# Design review: an antibody Fv against ribosomal protein bL21 from Neorickettsia

The target was bL21, a protein of the large ribosomal subunit, from Neorickettsia; the sequence used may be one domain of it. The binder was an antibody Fv, with a heavy chain (HC) and a light chain (LC). Every structure and every effect on binding reported here came from a prediction model's assessment of the interface, and none was measured. Residues are numbered sequentially along each chain shown.

Target sequence: MLAVVEQGSKQYLVRKGQVISVEKISAEPGKEVEISCVKCVLDEEARPHFGVGTVKAKVLAQERGEKLVIFKKRRRKNSRRRNGHRQYVTILRVTDVTL

Starting binder: VH: EVQLVESGGGLVQPGGSLRLSCAASGYTNKIYYDNWVRQAPGKGLEWVGDILNVIDFTNYNQNFKDRFTISRDKSKNTAYLQMNSLRAEDTAVYYCARTLYSFDSITTFDYWGQGTLVTVSS VL: DIQMTQSPSSLSASVGDRVTITCRASESIILVFNYDFNWFQQKPGKAPKLLIYSAKKLESGVPSRFSGSGSGTDFTLTISSLQPEDFATYYCHQDFNGLTAFGQGTKVEIK

Folding the sequences together gives this model.
Amino acid sequence: MLAVVEQGSKQYLVRKGQVISVEKISAEPGKEVEISCVKCVLDEEARPHFGVGTVKAKVLAQERGEKLVIFKKRRRKNSRRRNGHRQYVTILRVTDVTL
Amino acid sequence: EVQLVESGGGLVQPGGSLRLSCAASGYTNKIYYDNWVRQAPGKGLEWVGDILNVIDFTNYNQNFKDRFTISRDKSKNTAYLQMNSLRAEDTAVYYCARTLYSFDSITTFDYWGQGTLVTVSS
Amino acid sequence: DIQMTQSPSSLSASVGDRVTITCRASESIILVFNYDFNWFQQKPGKAPKLLIYSAKKLESGVPSRFSGSGSGTDFTLTISSLQPEDFATYYCHQDFNGLTAFGQGTKVEIK
């Protein structure tokens, strides 16, 4: 089985054993979690199932993502606004995709 | 094996629109992405976006998402690239390429078409 | 967004030479856990062709003189003994979380 993961405006397929990055989940490395960002699960016949199915994953790491550069049309001297918005991410290995 | 054939390229004025097609034939996996990749003359490869065949989910390179739309006609086994508000810098050869998914493997851009040329000029 | 930088942008070599092309990725966190790193070959007037996937695995039908290596942010394509059919442009490529990017290309020309 495969899962369709949605994050922001992006959707991508994941399978058992695959490594992905998601928004922070409060869990320590080594713990298994259930992924909530699943759009649907594709069964063995490639049929989509919405609102059902589960995706489990093992937490590999808790990290800060790469900076997003936010350009302003005007700059002030010594401005320390959030010029590199960094989001916390959780790195996961998918352990199971079930209906 | 899969064969991909792009069509719909040609000469178009700046600000114009064009729709490219990618017709697929031959054996295929149940699950795949159809991708659009472009190459300006003398330049490198640039990914435009993709579409999942099963449920028509799309992803876009952020540079294009306001002007370009990817769609699919399942009955014709054909993916489309709708390009709007075209600019001179959109002049390129446009390829379609297929990423194959199985439940135990992924082969990224395993099949490519031969490309179709889009020229945006006054 | 992932940015991929190849080096060199071009090189000249003779048949039988060992050729090395490097590719550096801008996002290091992705590369610790991501094996979706690929190499493509493109000849003039032709579509690209997959050579190496998962950083080091040869695609079916690719000669064993091609090899890929690397980890972290740095990846290498090596041609152990250059053949006449290997004069082409080579692109690195990475995919992570449904986003894809190519390097700018390395042109390999005959000396």

The site was largely greasy, with an acidic rim. In the starting model, the HC covered target residues Met1, Leu2, Val4, Gln11, Leu13, Leu42, Ala46 and Pro48, close to the acidic Asp43, Glu44 and Glu45. The LC covered Tyr12, Val19, Ile20, Ser21 and Leu60, with Glu63 and Glu66 at its edge. Much of this surface was strand, whose exposed backbone can also take hydrogen bonds.

Each variant below was built on the current lead, which at first was the starting binder.

## 1. HC Thr108Tyr

This replacement, late in CDR-H3, was predicted to leave affinity about unchanged, so the starting binder remained the lead. Neither Thr108 nor Tyr108 had a steady contact with the target. The only recorded difference was distant: LC Glu27 lost its contact with target Glu66. A side chain that does not reach the target would be expected to have little direct effect.

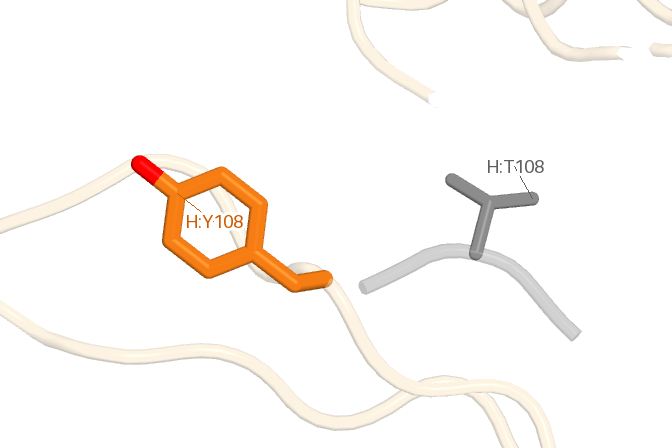
HC Thr108Tyr, with the old side chain gray, the new one orange and the old binder laid onto the new pose; target residues are blue in these close-ups, but none is near enough to be drawn here. Each close-up shows one of several predicted models, with close polar atoms joined by dashes; the discussion ignores those that don't recur across predictions.

## 2. HC Ser102Lys

Lysine at this CDR-H3 position was predicted to destabilize the complex, and the current lead stayed in place. Ser102 had made no steady contact, and the model gave no dependable placement for Lys102. The contacts therefore do not explain the loss; the longer, charged side chain may simply have been hard to accommodate.

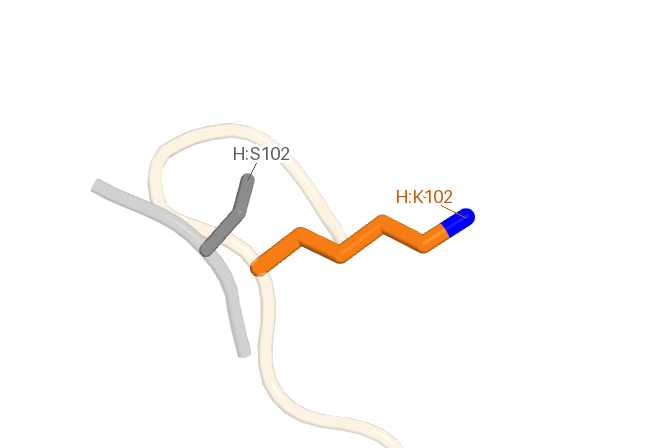
HC Ser102Lys, with no target residue near enough to be drawn.

## 3. HC Phe103Tyr

Predicted affinity was about the same with tyrosine here, and the lead did not change. Phe103, in CDR-H3, had lain against target Met1, Leu2, Asp43 and Glu44, whereas Tyr103 kept only Met1. Nearby, HC Ile31 gained Leu42 and HC Tyr101 gained Leu2, while LC Ile29 lost Glu63. The new greasy contacts may have offset those given up.

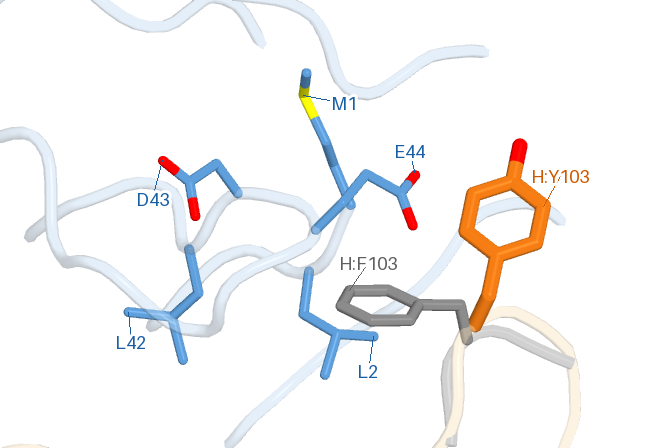
HC Phe103Tyr beside target Met1, Leu2, Leu42, Asp43 and Glu44.

## 4. HC Leu52Asp

This single replacement in CDR-H2 was predicted to destabilize the complex severely, so the lead was kept. Leu52 had rested against target Leu13. No reliable pose emerged for the variant, so its new contacts cannot be described. The likely reason is that a charged side chain was a poor substitute for a greasy one facing leucine.

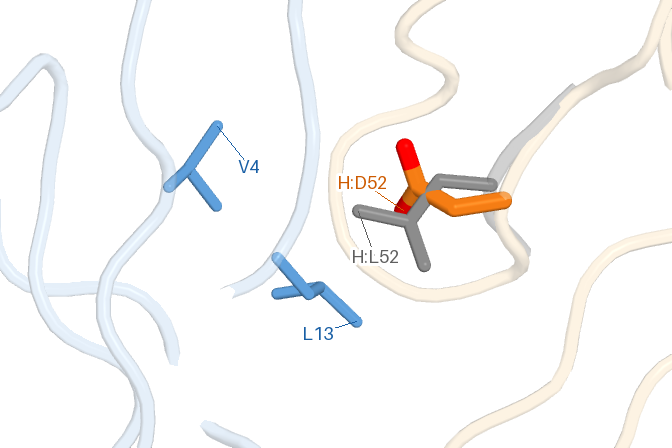
HC Leu52Asp beside target Val4 and Leu13, with the variant laid onto the earlier design's pose.

## 5. HC Thr58Ser/Phe103Tyr/Ser105Gln and LC Phe33Arg

Together, these four replacements were predicted to leave binding roughly level, and the lead stood. The binder shifted on the target. Tyr103 kept Met1, Leu2 and Glu44 and hydrogen-bonded to the backbone of Asp43 and Glu44. Arg33 lost Phe33's contacts with Val19 and Leu60, and the slight contacts of HC Thr58 and Ser105 disappeared.

Elsewhere, HC Ile31 gained Leu42 and HC Ile55 gained Cys40 and Phe50. HC Lys30 lost its salt bridge with Glu45, HC Tyr33 its hydrogen bond to the Leu13 backbone, and HC Phe57 its contact with Lys39. Gains and losses may have balanced, but the individual effects cannot be separated.

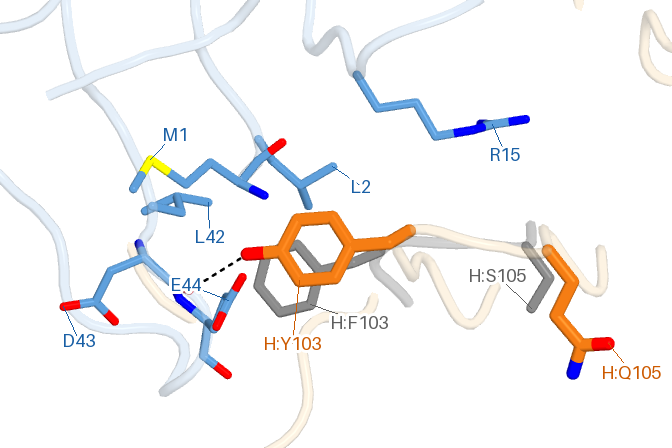
HC Phe103Tyr and Ser105Gln beside target Met1, Leu2, Arg15, Leu42, Asp43 and Glu44.

## 6. HC Phe57Gln/Phe103Arg/Ile106Trp and LC Gly98Met

This combination was predicted to diminish binding drastically, and it was not carried forward. Phe57 had covered target Val4, Gln11 and Lys39, and Phe103 had covered Met1, Leu2, Asp43 and Glu44. HC Ile106 and LC Gly98 had only grazed Arg15 and Tyr12. None of the new side chains could be placed with confidence. Replacing two aromatic contacts with polar or charged groups may have contributed, though no single replacement can be blamed.

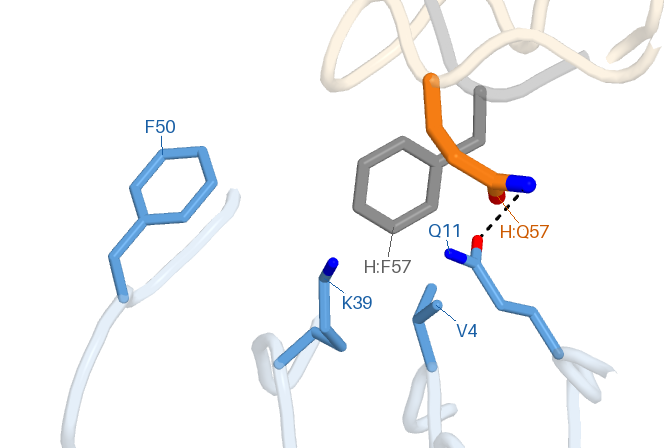
HC Phe57Gln beside target Val4, Gln11, Lys39 and Phe50.

## 7. HC Ile31Trp

Tryptophan at this CDR-H1 position was predicted to lower affinity greatly, leaving the lead as it was. Ile31 had sat against target Ala46. The variant had no trustworthy pose, so Trp31 cannot be assigned contacts. Since both residues are hydrophobic, size is the likelier problem.

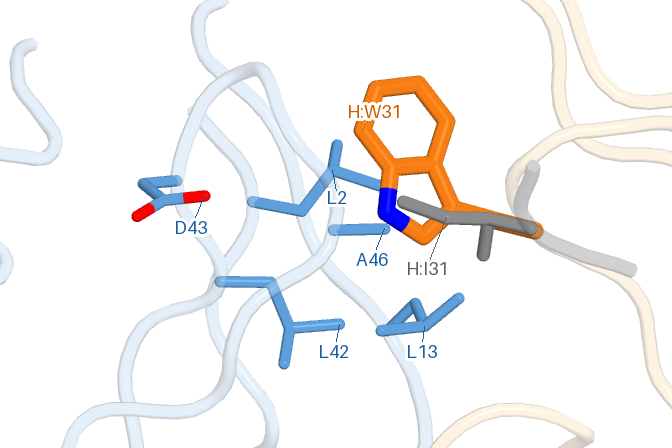
HC Ile31Trp beside target Leu2, Leu13, Leu42, Asp43 and Ala46.

## 8. HC Phe103Met

Methionine at 103 was predicted to make no real difference to binding, and the current lead was retained. Met103 held on to target Met1 and Glu44 but gave up Leu2 and Asp43, while LC Tyr35 gained Val19. Methionine is also large and hydrophobic, which may be enough at this position.

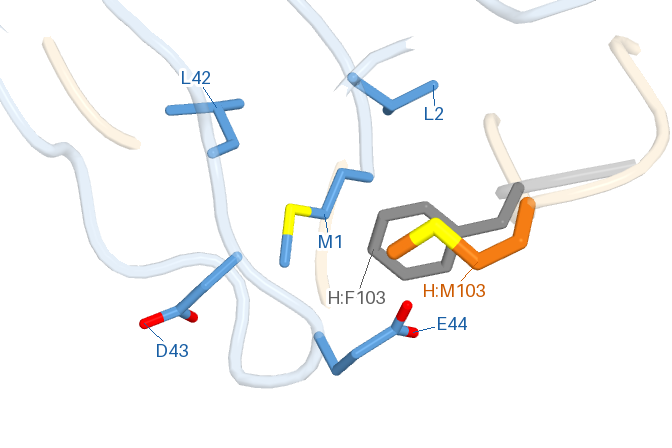
HC Phe103Met beside target Met1, Leu2, Leu42, Asp43 and Glu44.

## 9. HC Ile106Pro and LC Asp95Glu/Phe96Leu/Gly98Asn

This variant was predicted to stabilize the complex by a large margin, and it became the current lead. The binder shifted on the target. LC Asn98, in CDR-L3, lay against Leu13 and hydrogen-bonded to its backbone, where Gly98 had only grazed Tyr12. Leu96 gave up Phe96's contacts with Ile20 and Ser21 for a slight one with Val19. Pro106 still only grazed Arg15, and position 95 stayed out of contact.

HC Phe57 gained Tyr12 and Leu13 but lost Lys39, and HC Tyr101 gained Leu2. Two hydrogen bonds to target backbone were lost, from HC Tyr33 to Leu13 and from HC Asn59 to Gln11. The polar Asn98 side chain may have helped by bonding to the strand, but the four replacements were not separated here.

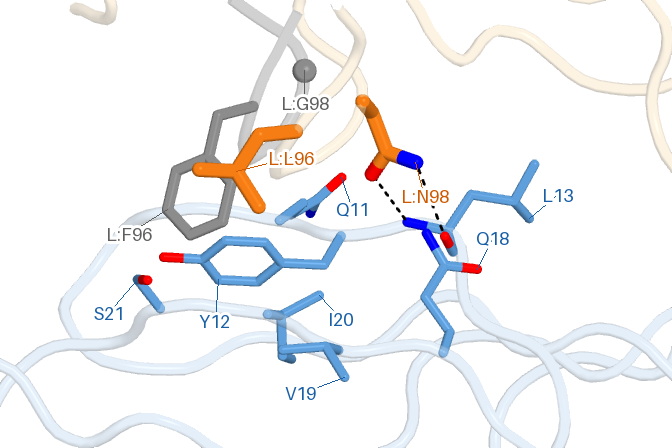
LC Gly98Asn and Phe96Leu beside target Gln11, Tyr12, Leu13, Gln18, Val19, Ile20 and Ser21.

## 10. HC Thr108Tyr

On the new lead, this replacement was predicted to boost binding, and the variant became the current lead. As before, neither Thr108 nor Tyr108 steadily touched the target. Other contacts changed: LC Ile29 gained Glu63 and LC Phe33 gained Val19 and Leu60, while LC Val32 lost Val19. The backbones of HC Ser102 and Phe103 lost hydrogen bonds to Arg15. Any benefit was probably indirect, and the contacts do not show how it arose.

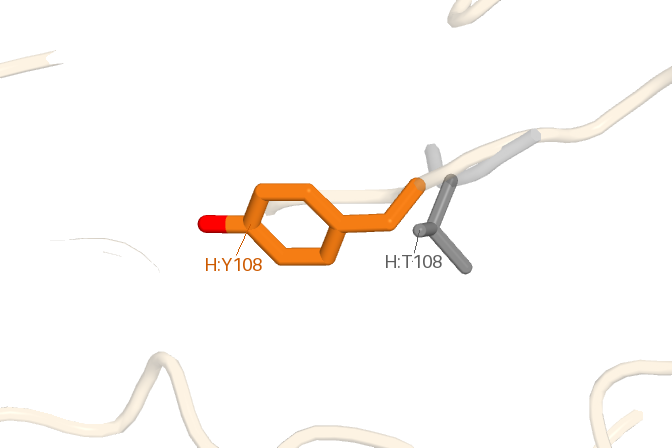
HC Thr108Tyr in the later design, with no target residue near enough to be drawn.

## 11. HC Lys30Thr/Tyr33Ile and LC Phe33Tyr/Asn98Tyr

These replacements were predicted to destabilize the complex strongly, so the lead was unchanged. Thr30 lost Lys30's contact with Glu45 and only grazed Ala46, and Ile33 merely grazed Leu13, which Tyr33 had covered. LC Tyr33 kept Val19, Leu60 and Ile91. LC Tyr98 kept the hydrogen bond to the Leu13 backbone and added Gln11 and Tyr12. HC Tyr101 lost Arg15. The weakened CDR-H1 contacts are a plausible cause, but not an isolated one.

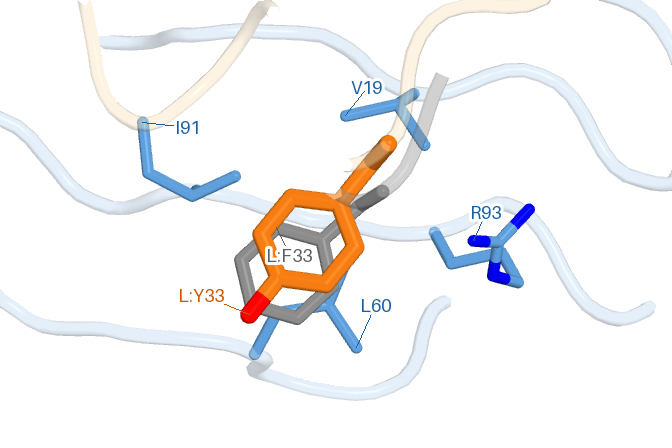
LC Phe33Tyr beside target Val19, Leu60, Ile91 and Arg93.

## 12. HC Leu52Gly and LC Ile29Leu/Phe33Tyr/Asn97Asp

Predicted affinity was far lower for this variant, and the lead held. Gly52 lost Leu52's contact with Leu13. Leu29 kept Glu63 but lost Ile91, while Tyr33 preserved all its predecessor's contacts. Asp97 kept Tyr12 and Ser21, including the hydrogen bond to the Ser21 backbone, and added one to the Ser21 side chain. HC Ile55 exchanged Pro48 for Val4, LC Asn98 gained Tyr12, and HC Tyr101 lost Arg15. Glycine has no side chain to fill Leu52's place, which may explain part of the loss.

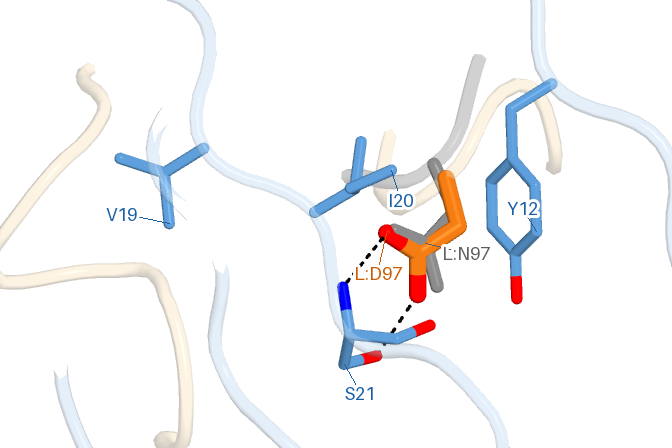
LC Asn97Asp beside target Tyr12, Val19, Ile20 and Ser21.

## 13. HC Tyr33Asp and LC Ile30Thr/Phe33Tyr/Asn97Leu

This group was predicted to diminish binding severely and was set aside. HC Asp33 lost contact with Leu13, and LC Thr30 lost Val19, Ile20 and Ser21. LC Tyr33 hydrogen-bonded to Ser21 and kept Ile91, but lost Val19 and Leu60. Leu97 gained Ile20 but lost the hydrogen bond to the Ser21 backbone.

HC Ile55 gained Val4, while HC Tyr101 lost Arg15, LC Ile29 lost Glu63 and LC Asn98 lost its hydrogen bond to Leu13. Smaller or charged groups probably suited the greasy patches poorly, though the separate contributions are unknown.

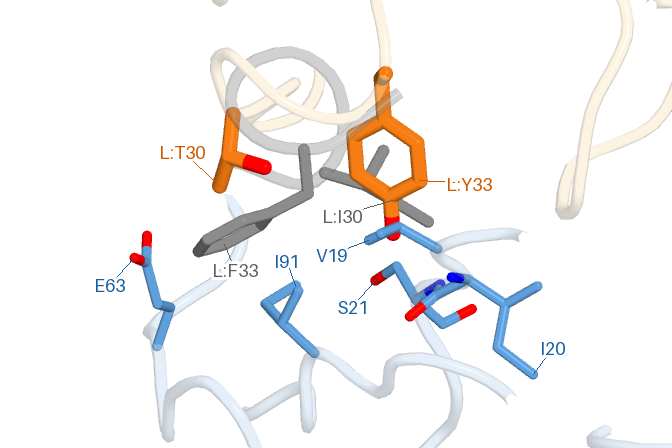
LC Phe33Tyr and Ile30Thr beside target Val19, Ile20, Ser21, Glu63 and Ile91, with the old binder laid onto the new pose.

## 14. HC Val54Phe/Phe57Val/Pro106Gln and LC Ile30Val

The model predicted a much less stable complex, and the current lead remained. Val54 had touched Leu42, and Phe57 had spanned Val4, Gln11, Tyr12 and Leu13. Pro106 had only grazed Arg15, and LC Ile30 had covered Val19, Ile20 and Ser21. No new side chain had a dependable position. Changes in size at 54 and 57 may have upset the fit, but the replacements came together.

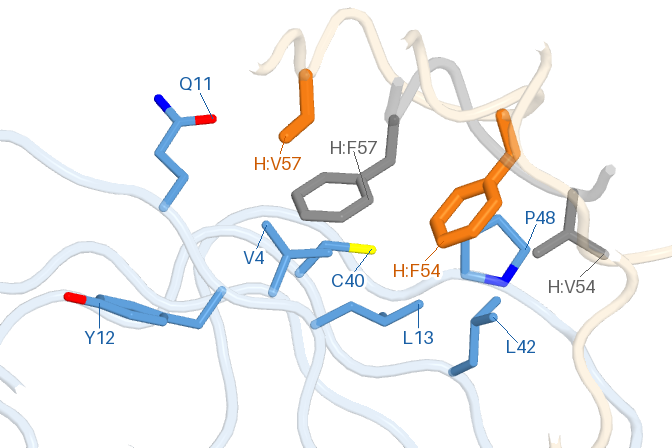
HC Phe57Val and Val54Phe beside target Val4, Gln11, Tyr12, Leu13, Cys40, Leu42 and Pro48.

## 15. HC Ser105Glu

Glutamate here was predicted to leave affinity essentially as it was, and the lead did not change. Neither Ser105 nor Glu105 made a steady contact with the target. Although Arg15 was nearby, the opposite charge produced no steady contact, which fits the flat outcome.

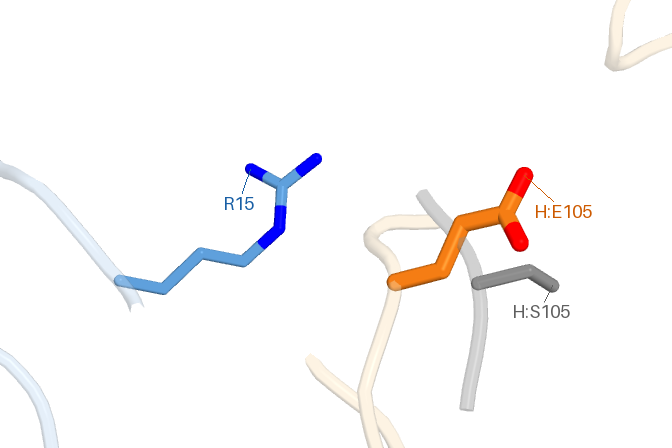
HC Ser105Glu beside target Arg15.

## 16. HC Val54Leu/Tyr101Lys and LC Glu27Ile/Ile29Trp

This variant was predicted to bind less well, though without a collapse, and the lead was kept. Leu54 touched Ala46 instead of Leu42. Lys101 kept Leu2 but lost Arg15, and like charges may have played a part there. LC Ile27 gained Glu66, and Trp29 added Ser21 to Glu63 and Ile91. HC Ile55 lost Pro48, while LC Asn97 gained a hydrogen bond to the Ser21 side chain but no longer lay against that residue. The added contacts did not make up for the rest.

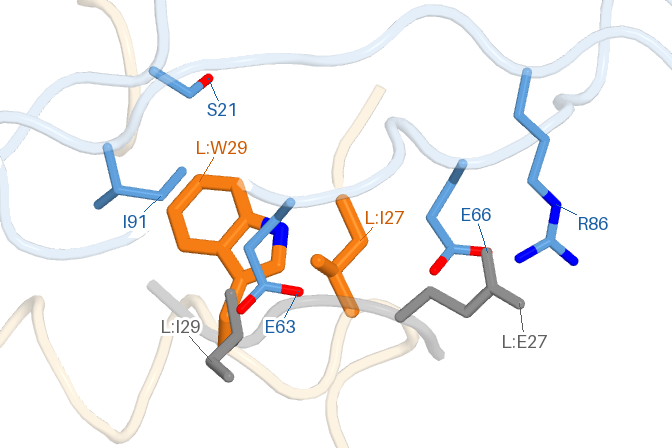
LC Ile29Trp and Glu27Ile beside target Ser21, Glu63, Glu66, Arg86 and Ile91.

## 17. LC Asn98Val

This single replacement was predicted to destabilize the complex severely, so the lead from variant 10 stood. Asn98 had lain against Leu13 and hydrogen-bonded to its backbone. The model found no dependable pose for Val98. Valine's side chain cannot form that hydrogen bond, which is a likely reason for the loss.

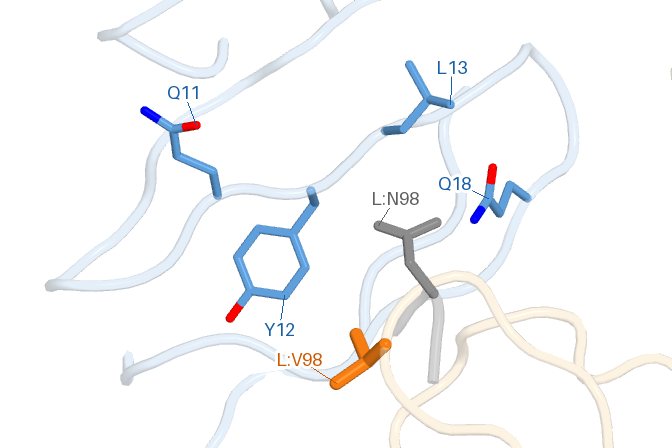
LC Asn98Val beside target Gln11, Tyr12, Leu13 and Gln18, with the variant laid onto the earlier design's pose.

## The overall best design

The best design was variant 10, which carried HC Ile106Pro/Thr108Tyr and LC Asp95Glu/Phe96Leu/Gly98Asn. It was predicted to bind far better than the starting binder, with moderate confidence in the modelled interface.

Final binder: VH: EVQLVESGGGLVQPGGSLRLSCAASGYTNKIYYDNWVRQAPGKGLEWVGDILNVIDFTNYNQNFKDRFTISRDKSKNTAYLQMNSLRAEDTAVYYCARTLYSFDSPTYFDYWGQGTLVTVSS VL: DIQMTQSPSSLSASVGDRVTITCRASESIILVFNYDFNWFQQKPGKAPKLLIYSAKKLESGVPSRFSGSGSGTDFTLTISSLQPEDFATYYCHQELNNLTAFGQGTKVEIK

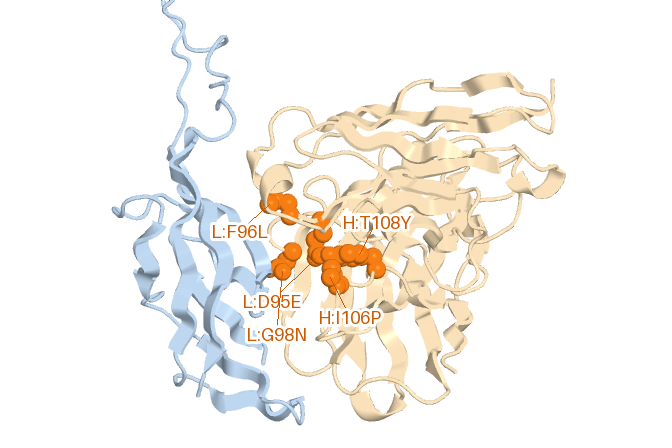
The whole final complex, with the target pale blue, the binder pale orange and the side chains that differ from the start shown as orange spheres.

## What this target wants from a binder

The predictions favored a greasy HC surface over Leu2, Val4, Leu13, Leu42 and Pro48. The clearest positions were HC Leu52, where aspartate alone was very costly, and HC Ile31, where tryptophan alone was too. A mid-sized aliphatic side chain is the safer choice at both. HC Phe57, Tyr33 and Val54 also appeared worth keeping, but they were replaced only in groups.

HC Phe103 was more forgiving: tyrosine and methionine both held level, while arginine appeared only in a failed group. HC Ser105 tolerated glutamate, and Tyr108 helped only in the later lead, without touching the target.

On the LC, the predictions favored Asn98, whose side chain bonded to the Leu13 backbone. Valine alone was very costly there, and tyrosine kept the bond yet appeared in a group that failed. Ile29, Ile30 and Phe33 supplied greasy cover for Val19, Ile20, Leu60 and Ile91, and Asn97 bonded to the Ser21 backbone. Their individual worth remains unsettled; arginine at 33 even held level in the early design.

The main things to avoid are charge or lost bulk at the greasy HC center, oversized side chains where the fit is close, and the loss of Asn98's polar group.